Reshaping a nanobody against the SOS operon TUM protein

The target is isoform ORF95.5 of the SOS operon TUM protein, or possibly one domain of it. The site considered here combines two helical stretches, two strands and nearby loops.

Target sequence: MKVNITLDKDQKIGQPVIDAFQCELTKRIQSVFPSTRVTVKKGSMTGVELMGFDKDSDREALDSILQEVWEDESWR

Starting binder, a 116-residue nanobody: QLQLVESGGGLVQAGGSLRLSCTASGSPLFMGWFRQGPGKEREFVAVIYAFGDITYYVDSVKGRFTISRDNAKNTLYLQMNSLKSEDTAVYYCAAKGDDSSMRRYWGKGTRVTVSS

Computed backbone of the complex, before any changes:
Amino acid sequence: MKVNITLDKDQKIGQPVIDAFQCELTKRIQSVFPSTRVTVKKGSMTGVELMGFDKDSDREALDSILQEVWEDESWR
Amino acid sequence: QLQLVESGGGLVQAGGSLRLSCTASGSPLFMGWFRQGPGKEREFVAVIYAFGDITYYVDSVKGRFTISRDNAKNTLYLQMNSLKSEDTAVYYCAAKGDDSSMRRYWGKGTRVTVSS
């Protein structure tokens, strides 16, 4: 399973923030999907690419993890 | 420091519509809306991520509220339709992840009152 996130290269998002987001997202995803590779990078084609998350329940789990990252104040 | 300024709140009759706006001074990873009703804790309403325009809503507003953004104006919107008295609250714009930190940032809020 793979999760690839591409952020707009023209946004002023610092590399330390990208690294922290990738690290935290990886920890949380791997607790549910142990073999998942997570990549967060800058590029011209913004978006989220998912490979191997074919079930609706898999997508729901990823959505919950993203919501937890949004809501959790402790990991900054 | 990321600045968030909300507008668009007001008094509206049940069944009516309002559109809230929030202008940001930068481009955070997450932008969204929380609300706090009278005597209640602040609750999540909706979020839009900086990537793929992925959106999520609390169940009580699904199908009625639409979150969107205009990247050219750094502006977040919440279109609220079919308003109910239980939607009465102060609505807060929130953001997380600016150019240097994963801080959470809050606006000062905009009041929405839905009369029956």

Numbering runs sequentially along each chain and follows no antibody scheme. All structures and binding outcomes are computed, and none has been tested experimentally.

Replacements are always in the binder, whose variable loops are CDR1, CDR2 and CDR3. Each mutant is built on and compared with the baseline, the best design so far. The starting design has no reliable placement on the target.

Would D98F give a better binder? No, it is predicted to be worse. CDR3 trades an acid for an aromatic ring, but neither version docks convincingly, so contacts cannot explain why.

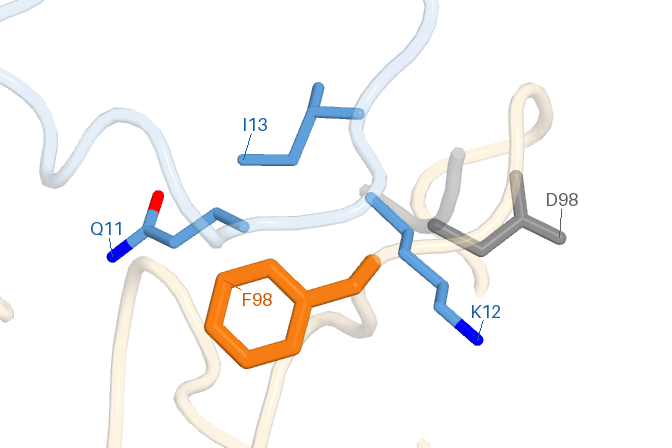
D98F with target Q11, K12 and I13, showing the old side chain in gray, the new in orange and target residues in blue. The close-ups each come from a single predicted structure, whose polar contacts are dashed; a bond that most other predictions lack is treated as absent in the text.

Does F30Y+A94F gain or lose affinity? It loses predicted affinity. CDR1 acquires a hydroxyl and the base of CDR3 a bulky ring, while the placement stays unresolved.

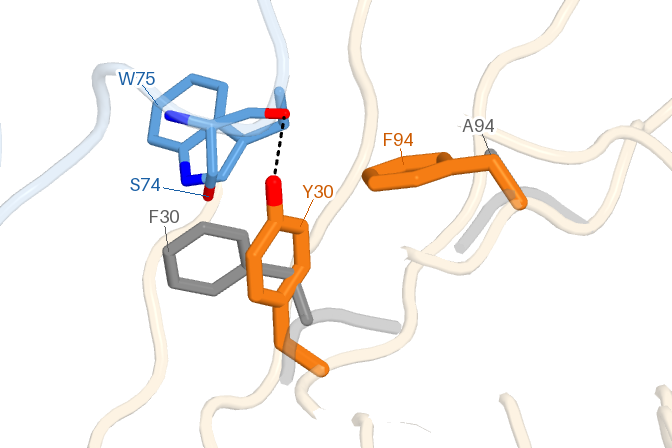
F30Y+A94F with target S74 and W75, the old binder overlaid on the new pose.

Is it true that A50Y+K96Y costs some binding? Yes, modeled binding falls. Tyrosines in CDR2 and CDR3 offer more aromatic surface, yet no dependable interface emerges.

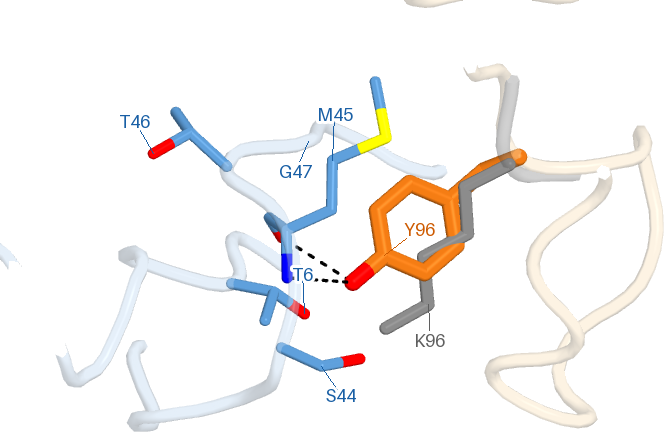
K96Y with target T6 and S44 to G47, the old binder overlaid on the new pose.

Would F51I+K96I improve on the baseline? No, it is expected to bind worse. Branched aliphatic side chains replace a CDR2 ring and a CDR3 charge, again without trustworthy contacts to interpret.

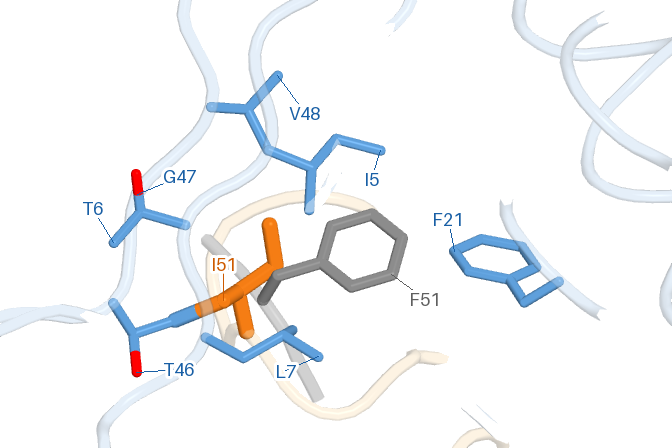
F51I with target I5, L7, F21 and V48.

Does affinity rise or fall with K96Q+R104D? It is predicted to fall. CDR3 loses two positive charges and gains a negative one, and docking remains uncertain. The starting design is still the baseline.

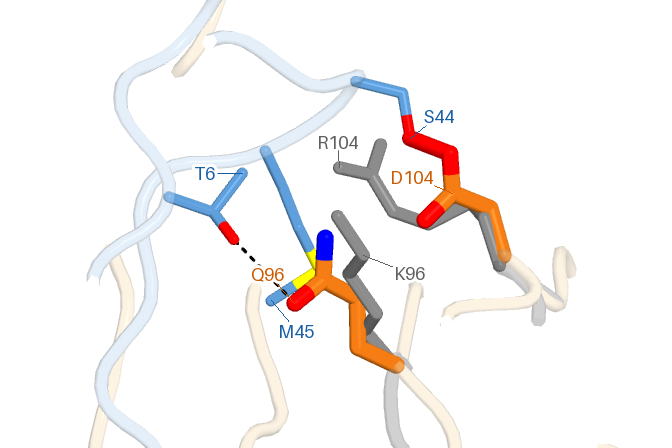
K96Q+R104D with target T6, S44 and M45, the old binder overlaid on the new pose.

Is it true that A50S+I54L weakens binding? No, predicted binding improves, and the nanobody now has a credible placement. In CDR2, the small hydroxyl-bearing S50 hydrogen-bonds to target Q11, while L54 rests against the nonpolar target strand residue V48. Both pairings make chemical sense, though neither replacement can be credited alone. This mutant becomes the baseline.

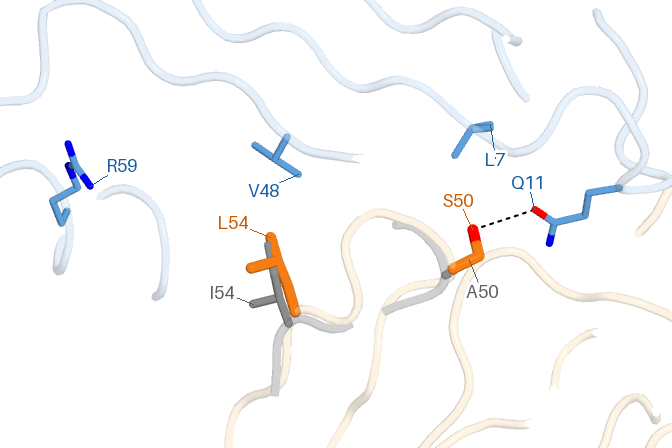
A50S+I54L with target L7, Q11, V48 and R59.

Would S50R+F51R make a better binder? No, it is predicted to be far worse. In the baseline, S50 bonds to target Q11, and F51 nestles among target I5, L7, F21 and V48. Two long, charged side chains probably suit this largely hydrophobic patch poorly, and the defined placement disappears.

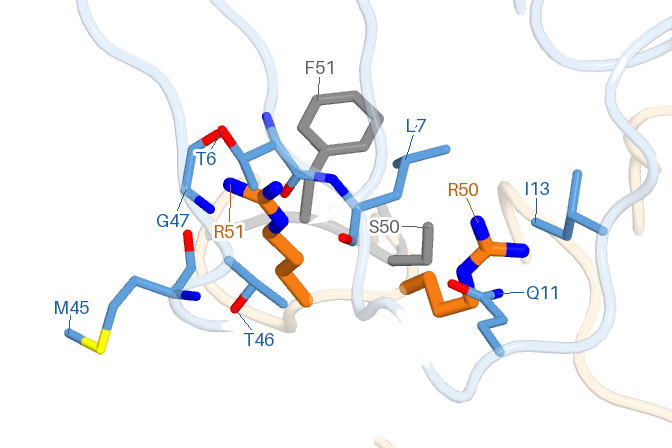
S50R+F51R overlaid on the earlier pose, with target T6, L7, Q11 and I13.

Does F51L gain or lose affinity? It loses modeled affinity, and its docking is uncertain. Leucine is still hydrophobic, so the target patch around L7 and F21 may need the breadth of phenylalanine's ring.

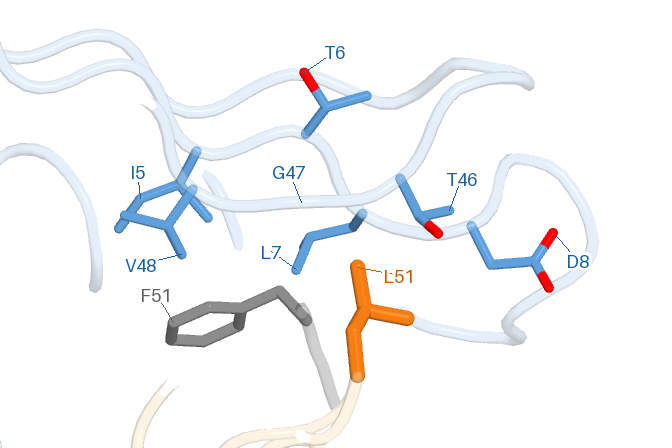
F51L with target I5, L7, G47 and V48.

Is it true that P28K+G32F costs binding? Yes, the predicted loss is large, and no reliable pose remains. In CDR1, the P28 backbone bonds to target Q11, while G32, just past the loop, grazes target W70. Losing proline's rigidity or crowding the tryptophan could each be responsible.

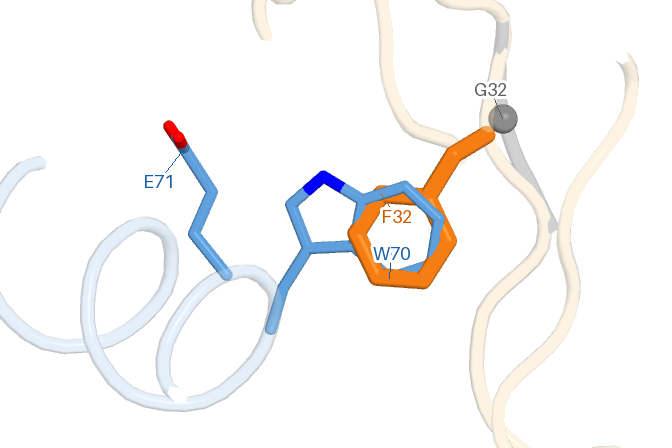
G32F overlaid on the earlier pose, with target W70 and E71.

Would M31L+D99E give a better binder? Yes, it is predicted to, and both replacements carry forward. Binder position 31 only brushes target W70 before and after. In CDR3, E99 keeps the backbone-to-backbone hydrogen bond with target G14 and adds packing against target K12, perhaps through its extra length. Binder S27 also gains contact with target Q11, while binder K96 loses a bond to the target V69 backbone. The effects of the two replacements cannot be separated.

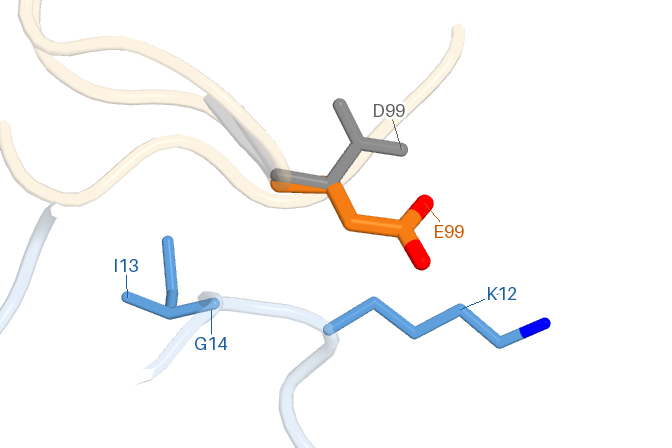
D99E with target K12, I13 and G14.

Does K96F+E99D raise or lower affinity? It sharply lowers predicted affinity and leaves the placement unresolved. Baseline K96 lies against target W70 and W75 and bonds to the target D72 backbone. Phenylalanine lacks lysine's flexibility and polar tip, which may matter, but the mutant also shortens the side chain that reaches target K12.

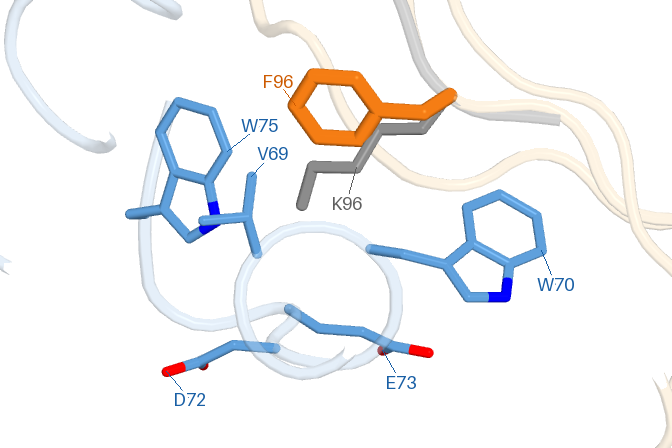
K96F overlaid on the earlier pose, with target W70, D72 and W75.

Is it true that G52N+K96I reduces binding? Yes, modeled binding drops steeply, with no dependable pose. Binder G52 skims target T46 and G47, where asparagine may crowd the CDR2 turn. Isoleucine at 96 is shorter than lysine and has no side-chain hydrogen-bond donor. Either replacement could account for the loss.

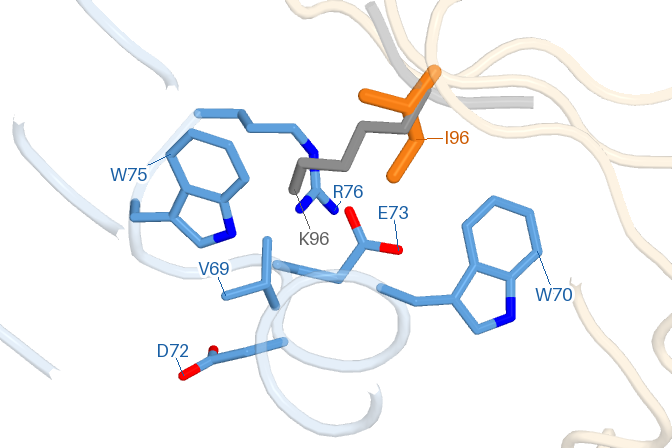
K96I with target V69, W70, D72 and W75.

Would S50D+D98G improve the binder? No, it is expected to be far worse. D50 loses serine's bond to target Q11 and only grazes that region, including the like-charged target D8. Position 98 makes slight contact either way. The binder's S27 and P28 backbone bonds to Q11 also vanish, as does L54 packing with target V48. This suggests a disturbance around position 50, though added CDR3 flexibility may contribute.

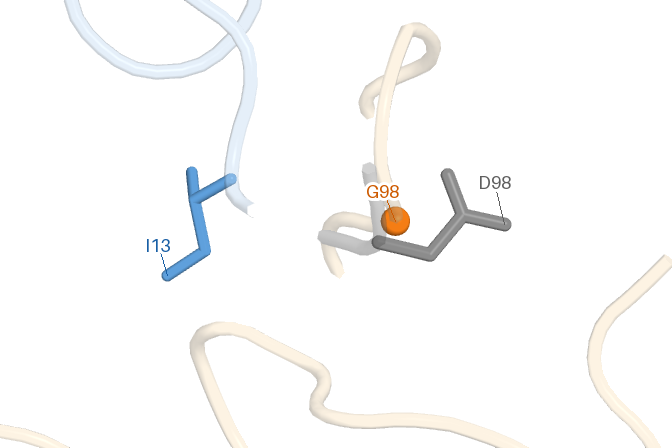
D98G with target I13.

Does F30P gain or lose affinity? It loses a great deal of predicted affinity and no longer docks reliably. Binder F30 presses against target F21, V69 and W70. Proline probably cannot span that hydrophobic surface and may distort CDR1.

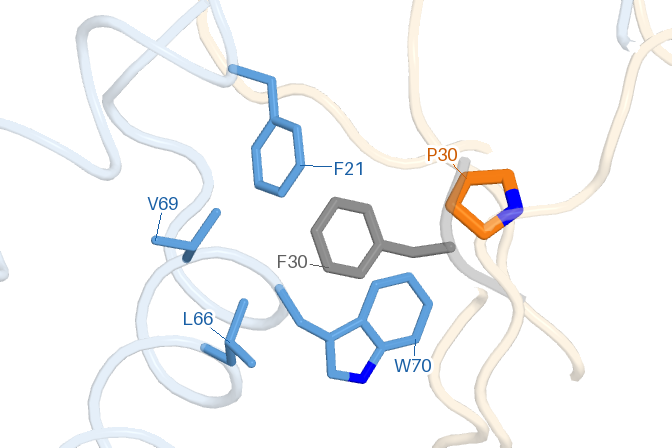
F30P overlaid on the earlier pose, with target F21, L66, V69 and W70.

Is it true that F30M costs binding? No, predicted binding improves greatly, making this the baseline. M30 keeps contact with target V69 and W70 and exchanges F21 for W75. Binder Y49 now meets target F21 and bonds to the L66 backbone, and binder Y56 bonds to target D63. Binder S27 packing with Q11 and the K96 bond to target D72 are lost. Flexible, nonpolar methionine may let its neighbors settle closer to the target helices.

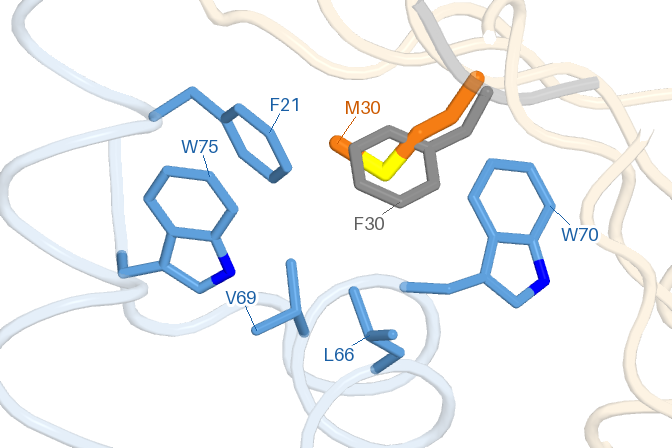
F30M with target F21, L66, V69, W70 and W75.

Would F51T+Y56G bind better than the baseline? No, it is predicted to bind far worse. T51 touches target G47 and V48 but gives up I5, L7 and F21. G56 loses tyrosine's bond to target D63 and its packing along D63, L66 and Q67. Binder K96 and M102 each lose a contact too, and new packing by S27, L29 and L54 apparently cannot make up for two missing rings.

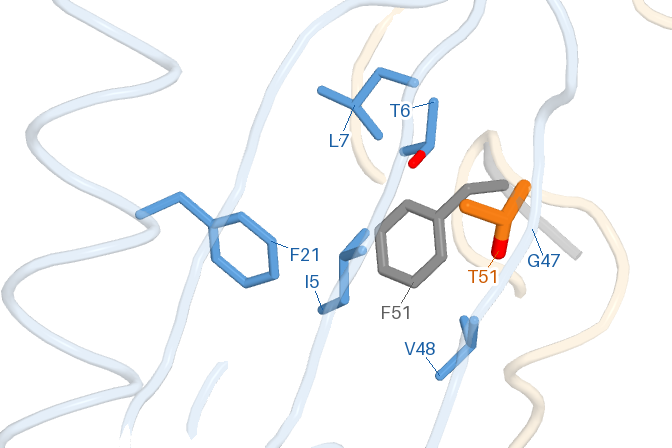
F51T with target I5, L7, F21, G47 and V48.

Does affinity rise or fall with P28V+G97I? Computed affinity falls a long way, and the placement becomes uncertain. Valine removes proline's constraint where the binder backbone bonds to target Q11. Isoleucine adds bulk where G97 lightly meets target I13 and V17. Either could reshape its loop.

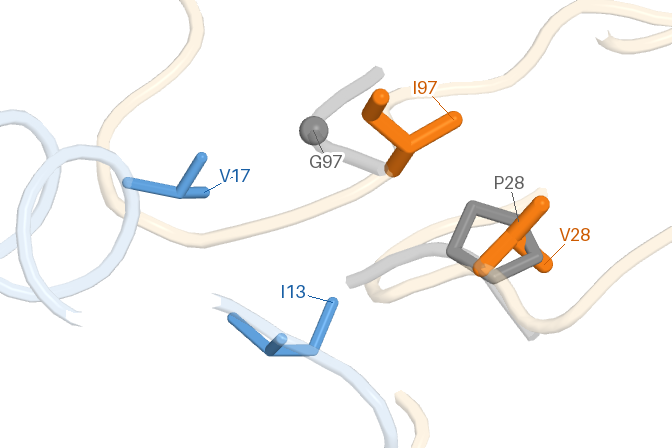
P28V+G97I overlaid on the earlier pose, with target I13 and V17.

Is it true that D98I sacrifices binding? Yes, the predicted loss is large, with no convincing pose. Binder D98 only skirts target K12, I13, G14 and V17, so its contacts explain little. Aspartate may instead support the shape or solvation of CDR3.

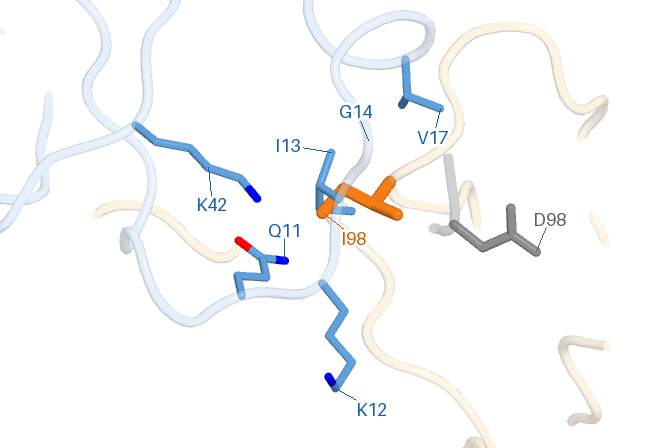
D98I overlaid on the earlier pose, with target K12, I13, G14 and V17.

The best design overall is F30M+M31L+A50S+I54L+D99E, predicted to bind far better than the start through a well-defined interface.

Final sequence: QLQLVESGGGLVQAGGSLRLSCTASGSPLMLGWFRQGPGKEREFVAVIYSFGDLTYYVDSVKGRFTISRDNAKNTLYLQMNSLKSEDTAVYYCAAKGDESSMRRYWGKGTRVTVSS

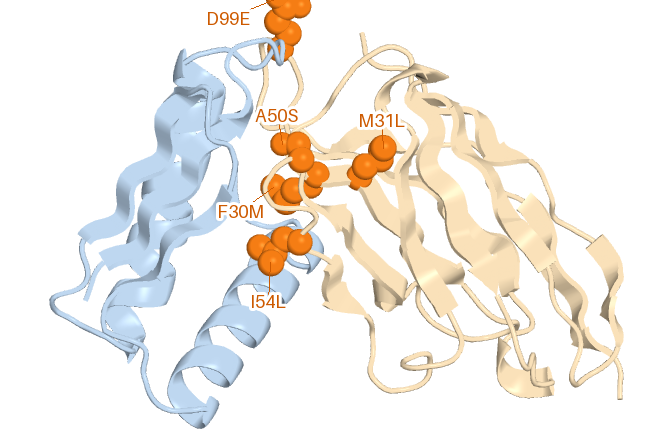
The final complex, with the target pale blue, the binder pale orange and side chains that differ from the start as orange spheres.

The predictions favor a binder that covers two neighboring hydrophobic areas. Target I5, L7, F21 and V48 suit an aromatic ring at binder position 51, supported by L29 and L54. Target V69, W70 and W75 suit a flexible methionine at 30, with binder F34, F44, V47, A94, K96 and R104 also surrounding W70. Binder Y49 and Y56 combine packing with hydrogen bonds along the helices, and M102 reaches from target V17 to R76.

Around these areas, the favored design has a small polar serine at 50 for target Q11, glutamate at 99 beside target K12 and G14, and a salt bridge from binder R42 to target E73. The predictions argue against leucine at 51, proline at 30 and hydrophobic side chains at 98. Less directly, because the evidence comes from paired replacements, they favor keeping P28, Y56 and K96, avoiding charge at 50 and 51, and adding no bulk at glycines 32, 52 and 97.